A tryptophan projecting from a helix marked one side of the site on this target, a GST C-terminal domain-containing protein from Lichtheimiaceae. From there, a run of aromatic side chains led to a loop carrying a second tryptophan and a proline.

Target sequence: MTNQDTLVNLSHLKLYYFKFNEEISKVYIGRGENLKLFIVDTGIPHEYHQYNWDEWVKIRGDWINNRGYTPGALPAIETADGKLFGLTVPTLRFLSKNLKKYYGNNAIDEHWVDMISDLANDWYADFDPSVWPGDYLPRDVYLEKKRPKHIERLDRFYAAKEGPYALGTEISFADFQVYHMIKEDKMIVLPPHLDAFVRAFEARPNIKKYMEEKKNI

Starting design, a helical minibinder of 91 residues: MTVAEFLAQPEVRRLMRRIARIVEEIQRLQREGPGHAARVERLKRRARRLARRLIDGLAEVAAPQDYTRDDEIAVLNSLPFFTELVRVQRQ

All structures and outcomes described here came from computation, and none was measured by experiment. Each candidate was made from, and compared with, the best design up to that point, called the reference.

The first candidate combined Y67W and F82N. The binder's loop residue Tyr67 had grazed target Trp53, while Phe82, in helix 5, had rested against target Ile24, Trp132 and Pro133. The variant was predicted to bind less tightly than the reference and was dropped. It could not be placed reliably on the target. A polar amide probably suited that hydrophobic patch poorly, although the changes were not separated.

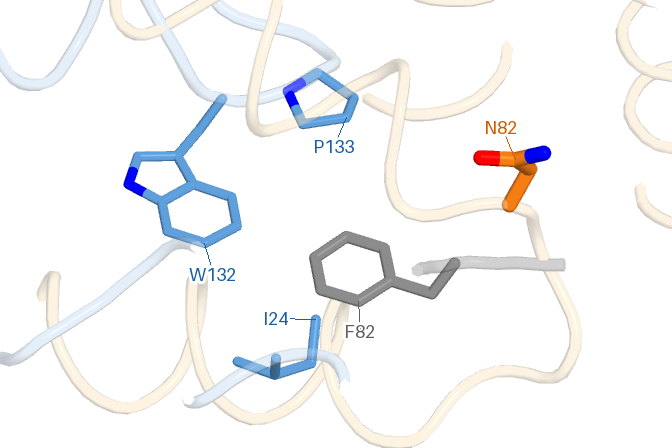
F82N laid onto the earlier design's pose, with the old side chain in gray, the new one in orange, and target Ile24, Trp132 and Pro133 in blue. Dashes in these pictures mark polar contacts in a single prediction; the text goes by what most predictions agree on, which may be fewer bonds.

F82L replaced the same ring, beside target Ile24, Trp132 and Pro133, with a branched aliphatic group. Taken on its own, it appeared to disfavor binding in the model. Again no dependable placement emerged. Hydrophobicity alone seemed insufficient here, perhaps because leucine lacks the size and flat face of phenylalanine.

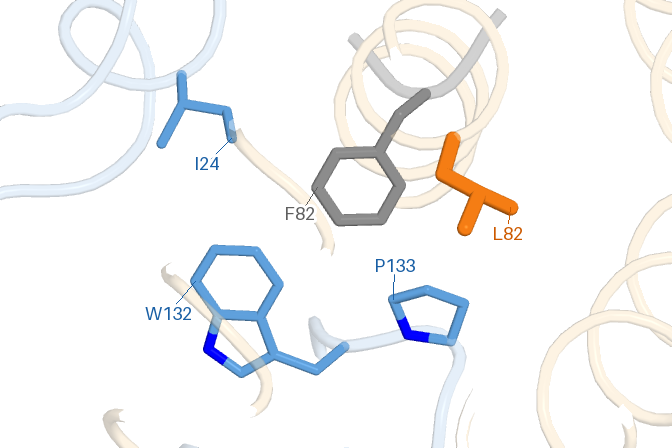
F82L with target Ile24, Trp132 and Pro133.

N77D and T83R came together. Binder Asn77, in helix 4, had touched target Phe20 and hydrogen-bonded with Asn21, and Thr83, in helix 5, had lain against target Glu23 and Ile24. Swapped into the reference, the pair greatly boosted predicted binding and was carried forward. Asp77 kept the hydrogen bonds and also reached target Ile24, while Arg83 lay along target Asn21 and Ile24. Binder Arg52, Ile55 and Asp56 made new contacts with target Tyr136, although a few contacts elsewhere disappeared. A closer fit around target Asn21 and Tyr136 may have been responsible, but neither change could be credited alone.

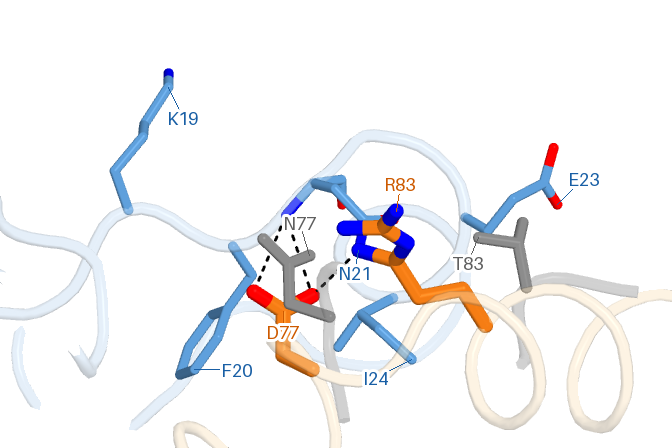
N77D and T83R with target Phe20, Asn21, Glu23 and Ile24.

The next candidate carried R52E and L85F. Binder Arg52, in helix 3, had hydrogen-bonded to the target backbone at Gly134 and Asp135 and engaged Tyr136; Leu85, in helix 5, had touched target Pro133. This variant was expected to bind far less tightly than the reference. Phe85 still met the proline, but Glu52 lost the hydrogen bonds and brought a negative charge close to target Asp135. Repulsion and lost bonding were plausible causes, though the larger ring could have contributed.

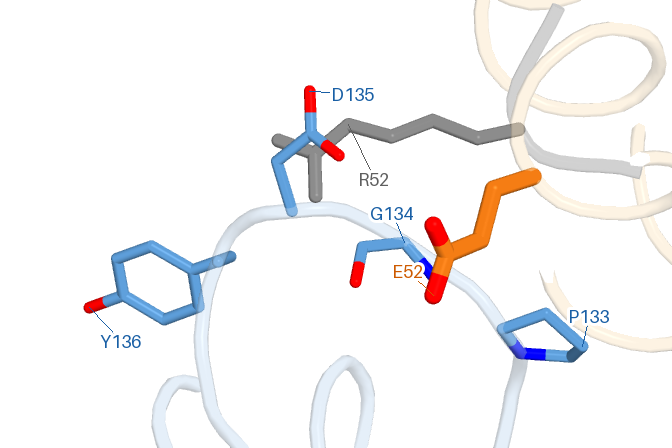
R52E with target Pro133, Gly134, Asp135 and Tyr136.

Y67F was paired with I73Y. In the reference, binder Tyr67 lay against target Trp53 and Arg60, and Ile73, in helix 4, sat among target Phe20, Tyr28 and Trp132. Taken together, the changes appeared to disfavor computed binding. Phe67 kept the tryptophan contact but lost the arginine, and Tyr73 retained the same aromatic neighbors. Crowding by the tyrosine or the lost contact might have mattered, but the contacts did not settle which.

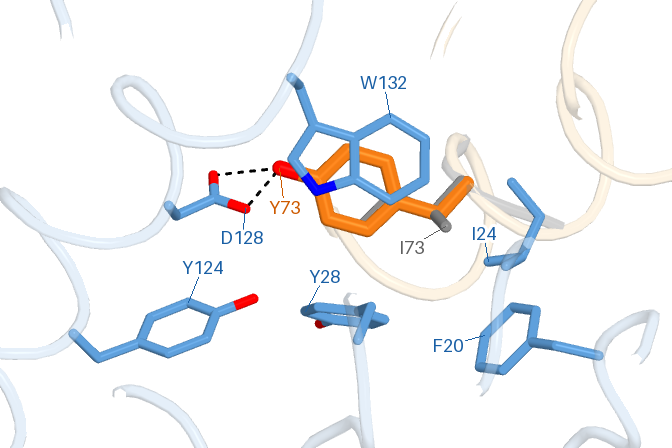
I73Y with surrounding target residues, including Phe20, Tyr28 and Trp132.

D70M altered a binder aspartate in helix 4 that had formed a salt bridge with target Arg31 and hydrogen bonds with Tyr17 and Tyr28. Introduced into the reference, it severely impaired predicted binding. Methionine nestled against target Phe18, Phe20 and Tyr28 but made none of those polar interactions. Nonpolar contact apparently could not replace a carboxylate matched to an arginine and to tyrosine hydroxyls.

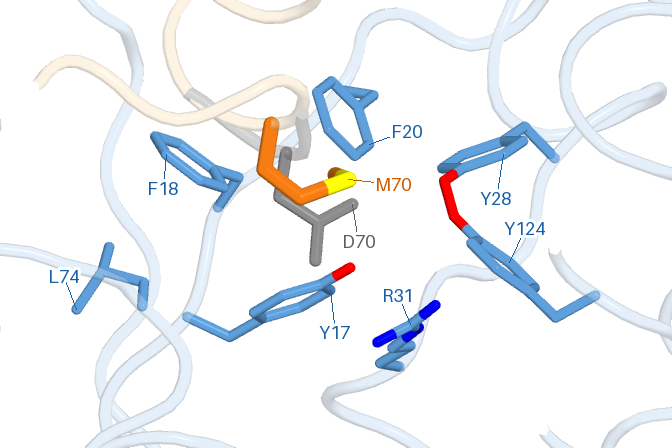
D70M with nearby target residues, including Tyr17, Phe18, Phe20, Tyr28 and Arg31.

Another candidate joined D77S with R87T. Binder Asp77 had bonded with target Asn21 and touched Phe20 and Ile24, while Arg87, in helix 5, had leaned on target Glu23. The variant was predicted to bind much less tightly than the reference. Its position on the target was too uncertain for contacts to be read. Shortening either side chain could have removed support along this edge of the site.

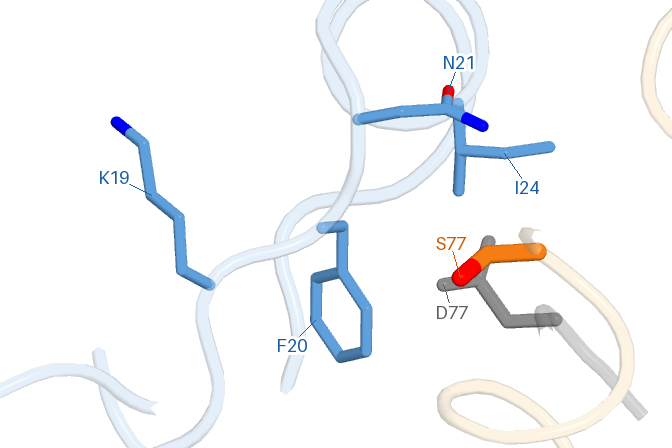
D77S with target Lys19, Phe20, Asn21 and Ile24.

Q89M changed a binder glutamine in helix 5 that had only brushed target Pro133. By itself, it appeared to disfavor modelled binding strongly. Met89 made no consistent target contact. Binder Arg52, Ile55 and Asp56 lost interactions with target Tyr136, while binder Arg69 reached target Trp132 and binder Arg83 gained a salt bridge to target Glu23. The binder may have shifted, but the local contacts did not explain so large an effect.

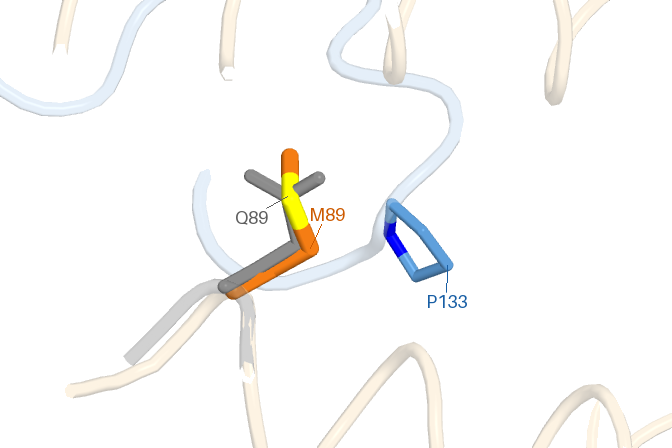
Q89M with target Pro133.

P80E replaced a proline in the binder's helix 5 that had no lasting contact with the target. Placed in the reference, it boosted predicted binding and was kept alongside N77D and T83R. Glu80 also stayed clear of the target, but binder Arg83 now formed a salt bridge with target Glu23, and binder Glu84 came near that same acid. The benefit was probably indirect, perhaps because removing proline let the helix settle differently. The salt bridge alone was an incomplete explanation, since it had also appeared with Q89M.

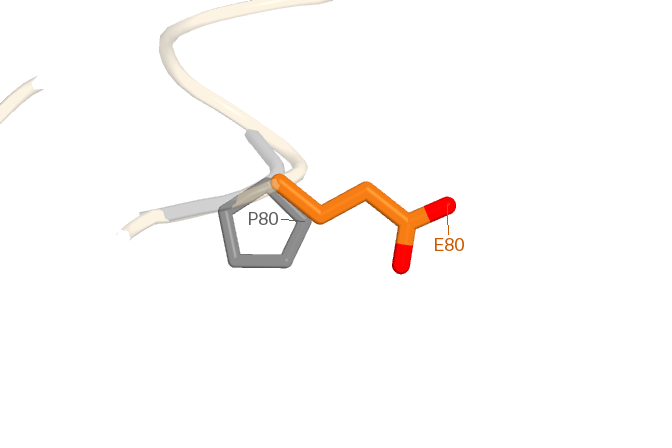
P80E, with no target residue near enough to be drawn.

D77S was then made alone, shortening the binder side chain that had met target Phe20, Asn21 and Ile24. The variant was expected to bind far less tightly than the reference. Ser77 still touched target Ile24 and bonded to Asn21 through its own backbone, but the side-chain hydrogen bonds and the contact with target Phe20 were gone. Serine was probably too short to do what both asparagine and aspartate had done.

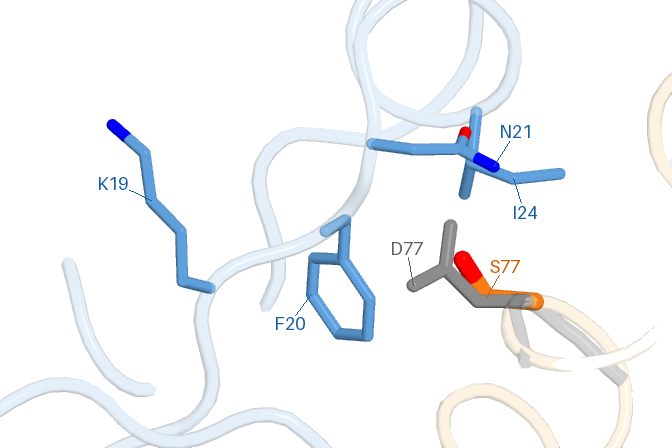
D77S beside target Lys19, Phe20, Asn21 and Ile24.

D71E and V75S both lay in the binder's helix 4. Asp71 had touched target Phe18 and Trp53 and hydrogen-bonded to Trp56, while binder Val75 had rested on target Trp53. In combination, they appeared to disfavor predicted binding heavily. Glu71 traded its bond to target Trp56 for one to the backbone of target Leu74. Ser75 remained against target Trp53, but binder Val3 lost touch with that ring. The redirected acid, the more polar cover over the tryptophan, or both could have caused the decline.

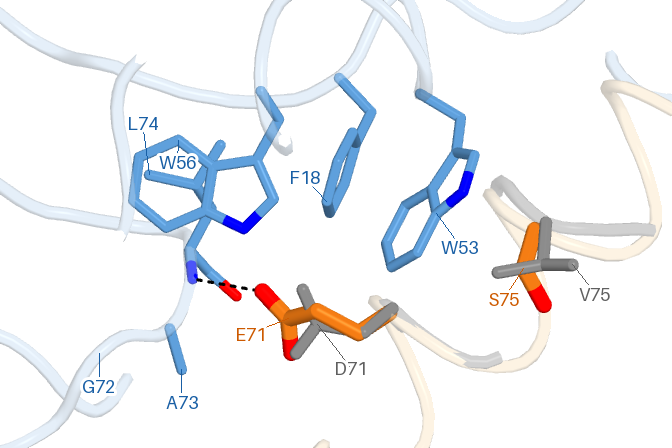
D71E and V75S with nearby target residues, including Phe18, Trp53, Trp56 and Leu74.

A51M enlarged a binder residue in helix 3 that had sat against target Pro133. Swapped into the reference, it did not appreciably alter computed binding and was not kept. Met51 only skimmed target Pro133 and Gly134, while binder Arg48 and Gln89 gained contacts on that loop. The longer side chain seemingly found no pocket to fill.

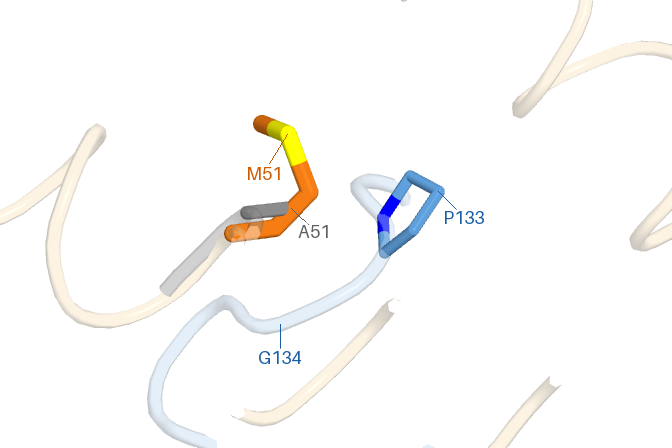
A51M with target Pro133 and Gly134.

Y67L came with E84D. Binder Tyr67 had lain against target Trp53 and Arg60, and Glu84, in helix 5, had been near the like charge of target Glu23. The variant was predicted to bind about as well as the reference, which stayed in place. Leu67 kept both neighbors, and Asp84 remained near the target acid. The pair probably preserved the existing packing and repulsion alike.

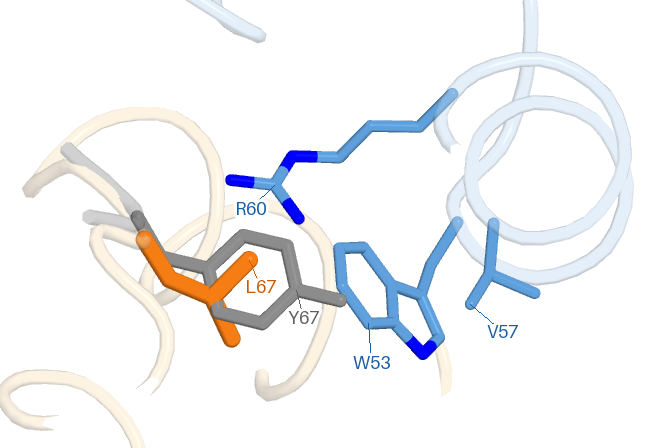
Y67L with target Trp53, Val57 and Arg60.

V3L lengthened a binder side chain in helix 1 that had touched target Trp53. On its own, it appeared to disfavor binding in the model. Leu3 still met the tryptophan, and binder Asp70 gained a hydrogen bond to the backbone of target Arg31. However, binder Ala51 parted from target Pro133, and binder Arg83 from target Ile24. The extra bulk may have tilted the binder.

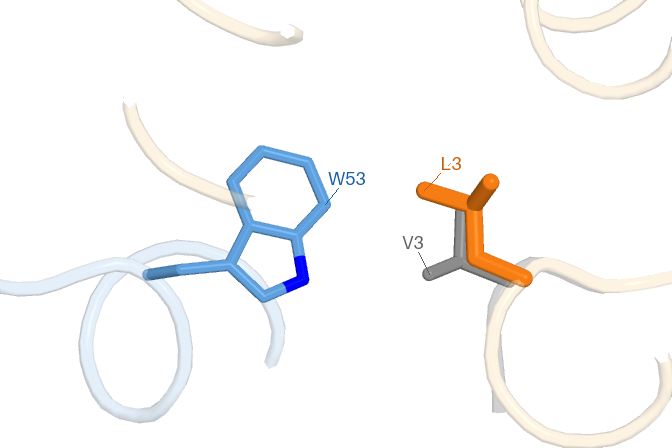
V3L with target Trp53.

D70I put a branched hydrocarbon where the binder's aspartate had engaged target Tyr17, Tyr28 and Arg31. In the reference background, it sharply impaired predicted binding. No reliable arrangement of the complex was found. As with methionine, loss of the carboxylate's polar network was the likely cause.

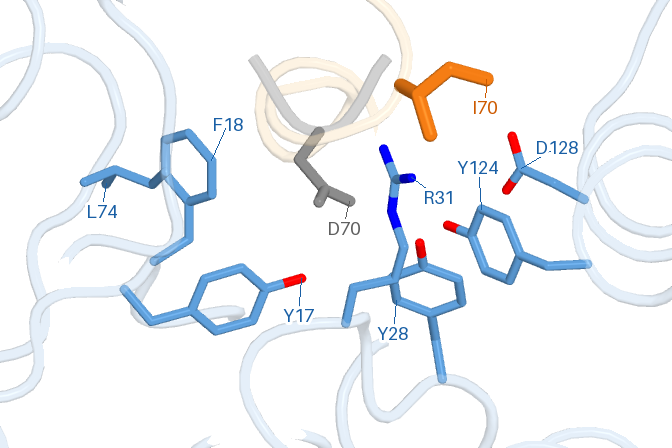
D70I with nearby target residues, including Tyr17, Phe18, Tyr28 and Arg31.

The best design overall carried N77D, P80E and T83R. Its interface was modelled with confidence, and its predicted binding was far better than that of the starting design.

Final sequence: MTVAEFLAQPEVRRLMRRIARIVEEIQRLQREGPGHAARVERLKRRARRLARRLIDGLAEVAAPQDYTRDDEIAVLDSLEFFRELVRVQRQ

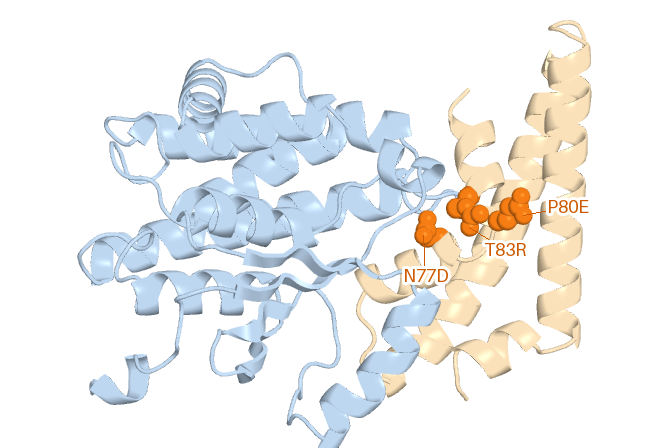
The whole final complex, with the target in pale blue, the binder in pale orange, and the side chains that differ from the start as orange spheres.

The predictions favored a binder with polar anchors set among hydrophobic contacts. Single changes gave the clearest support to an aspartate at binder position 70, facing target Arg31, Tyr17 and Tyr28; a side chain at 77 long enough to hydrogen-bond with target Asn21, as aspartate and asparagine did; and a phenylalanine at 82, against target Ile24, Trp132 and Pro133. They also favored valine over leucine at 3 and, for less evident reasons, glutamate over proline at 80 and glutamine over methionine at 89.

Paired changes suggested, less firmly, keeping binder Arg52 on the loop around target Asp135, binder Arg83 near target Glu23, and binder Asp71, Ile73 and Val75 against the target's aromatic surface. Binder positions 51, 67 and 84 tolerated some substitution without predicted gain. The models argued against a hydrophobic residue at 70, serine at 77, a smaller nonaromatic residue at 82 and, probably, an acid facing target Asp135.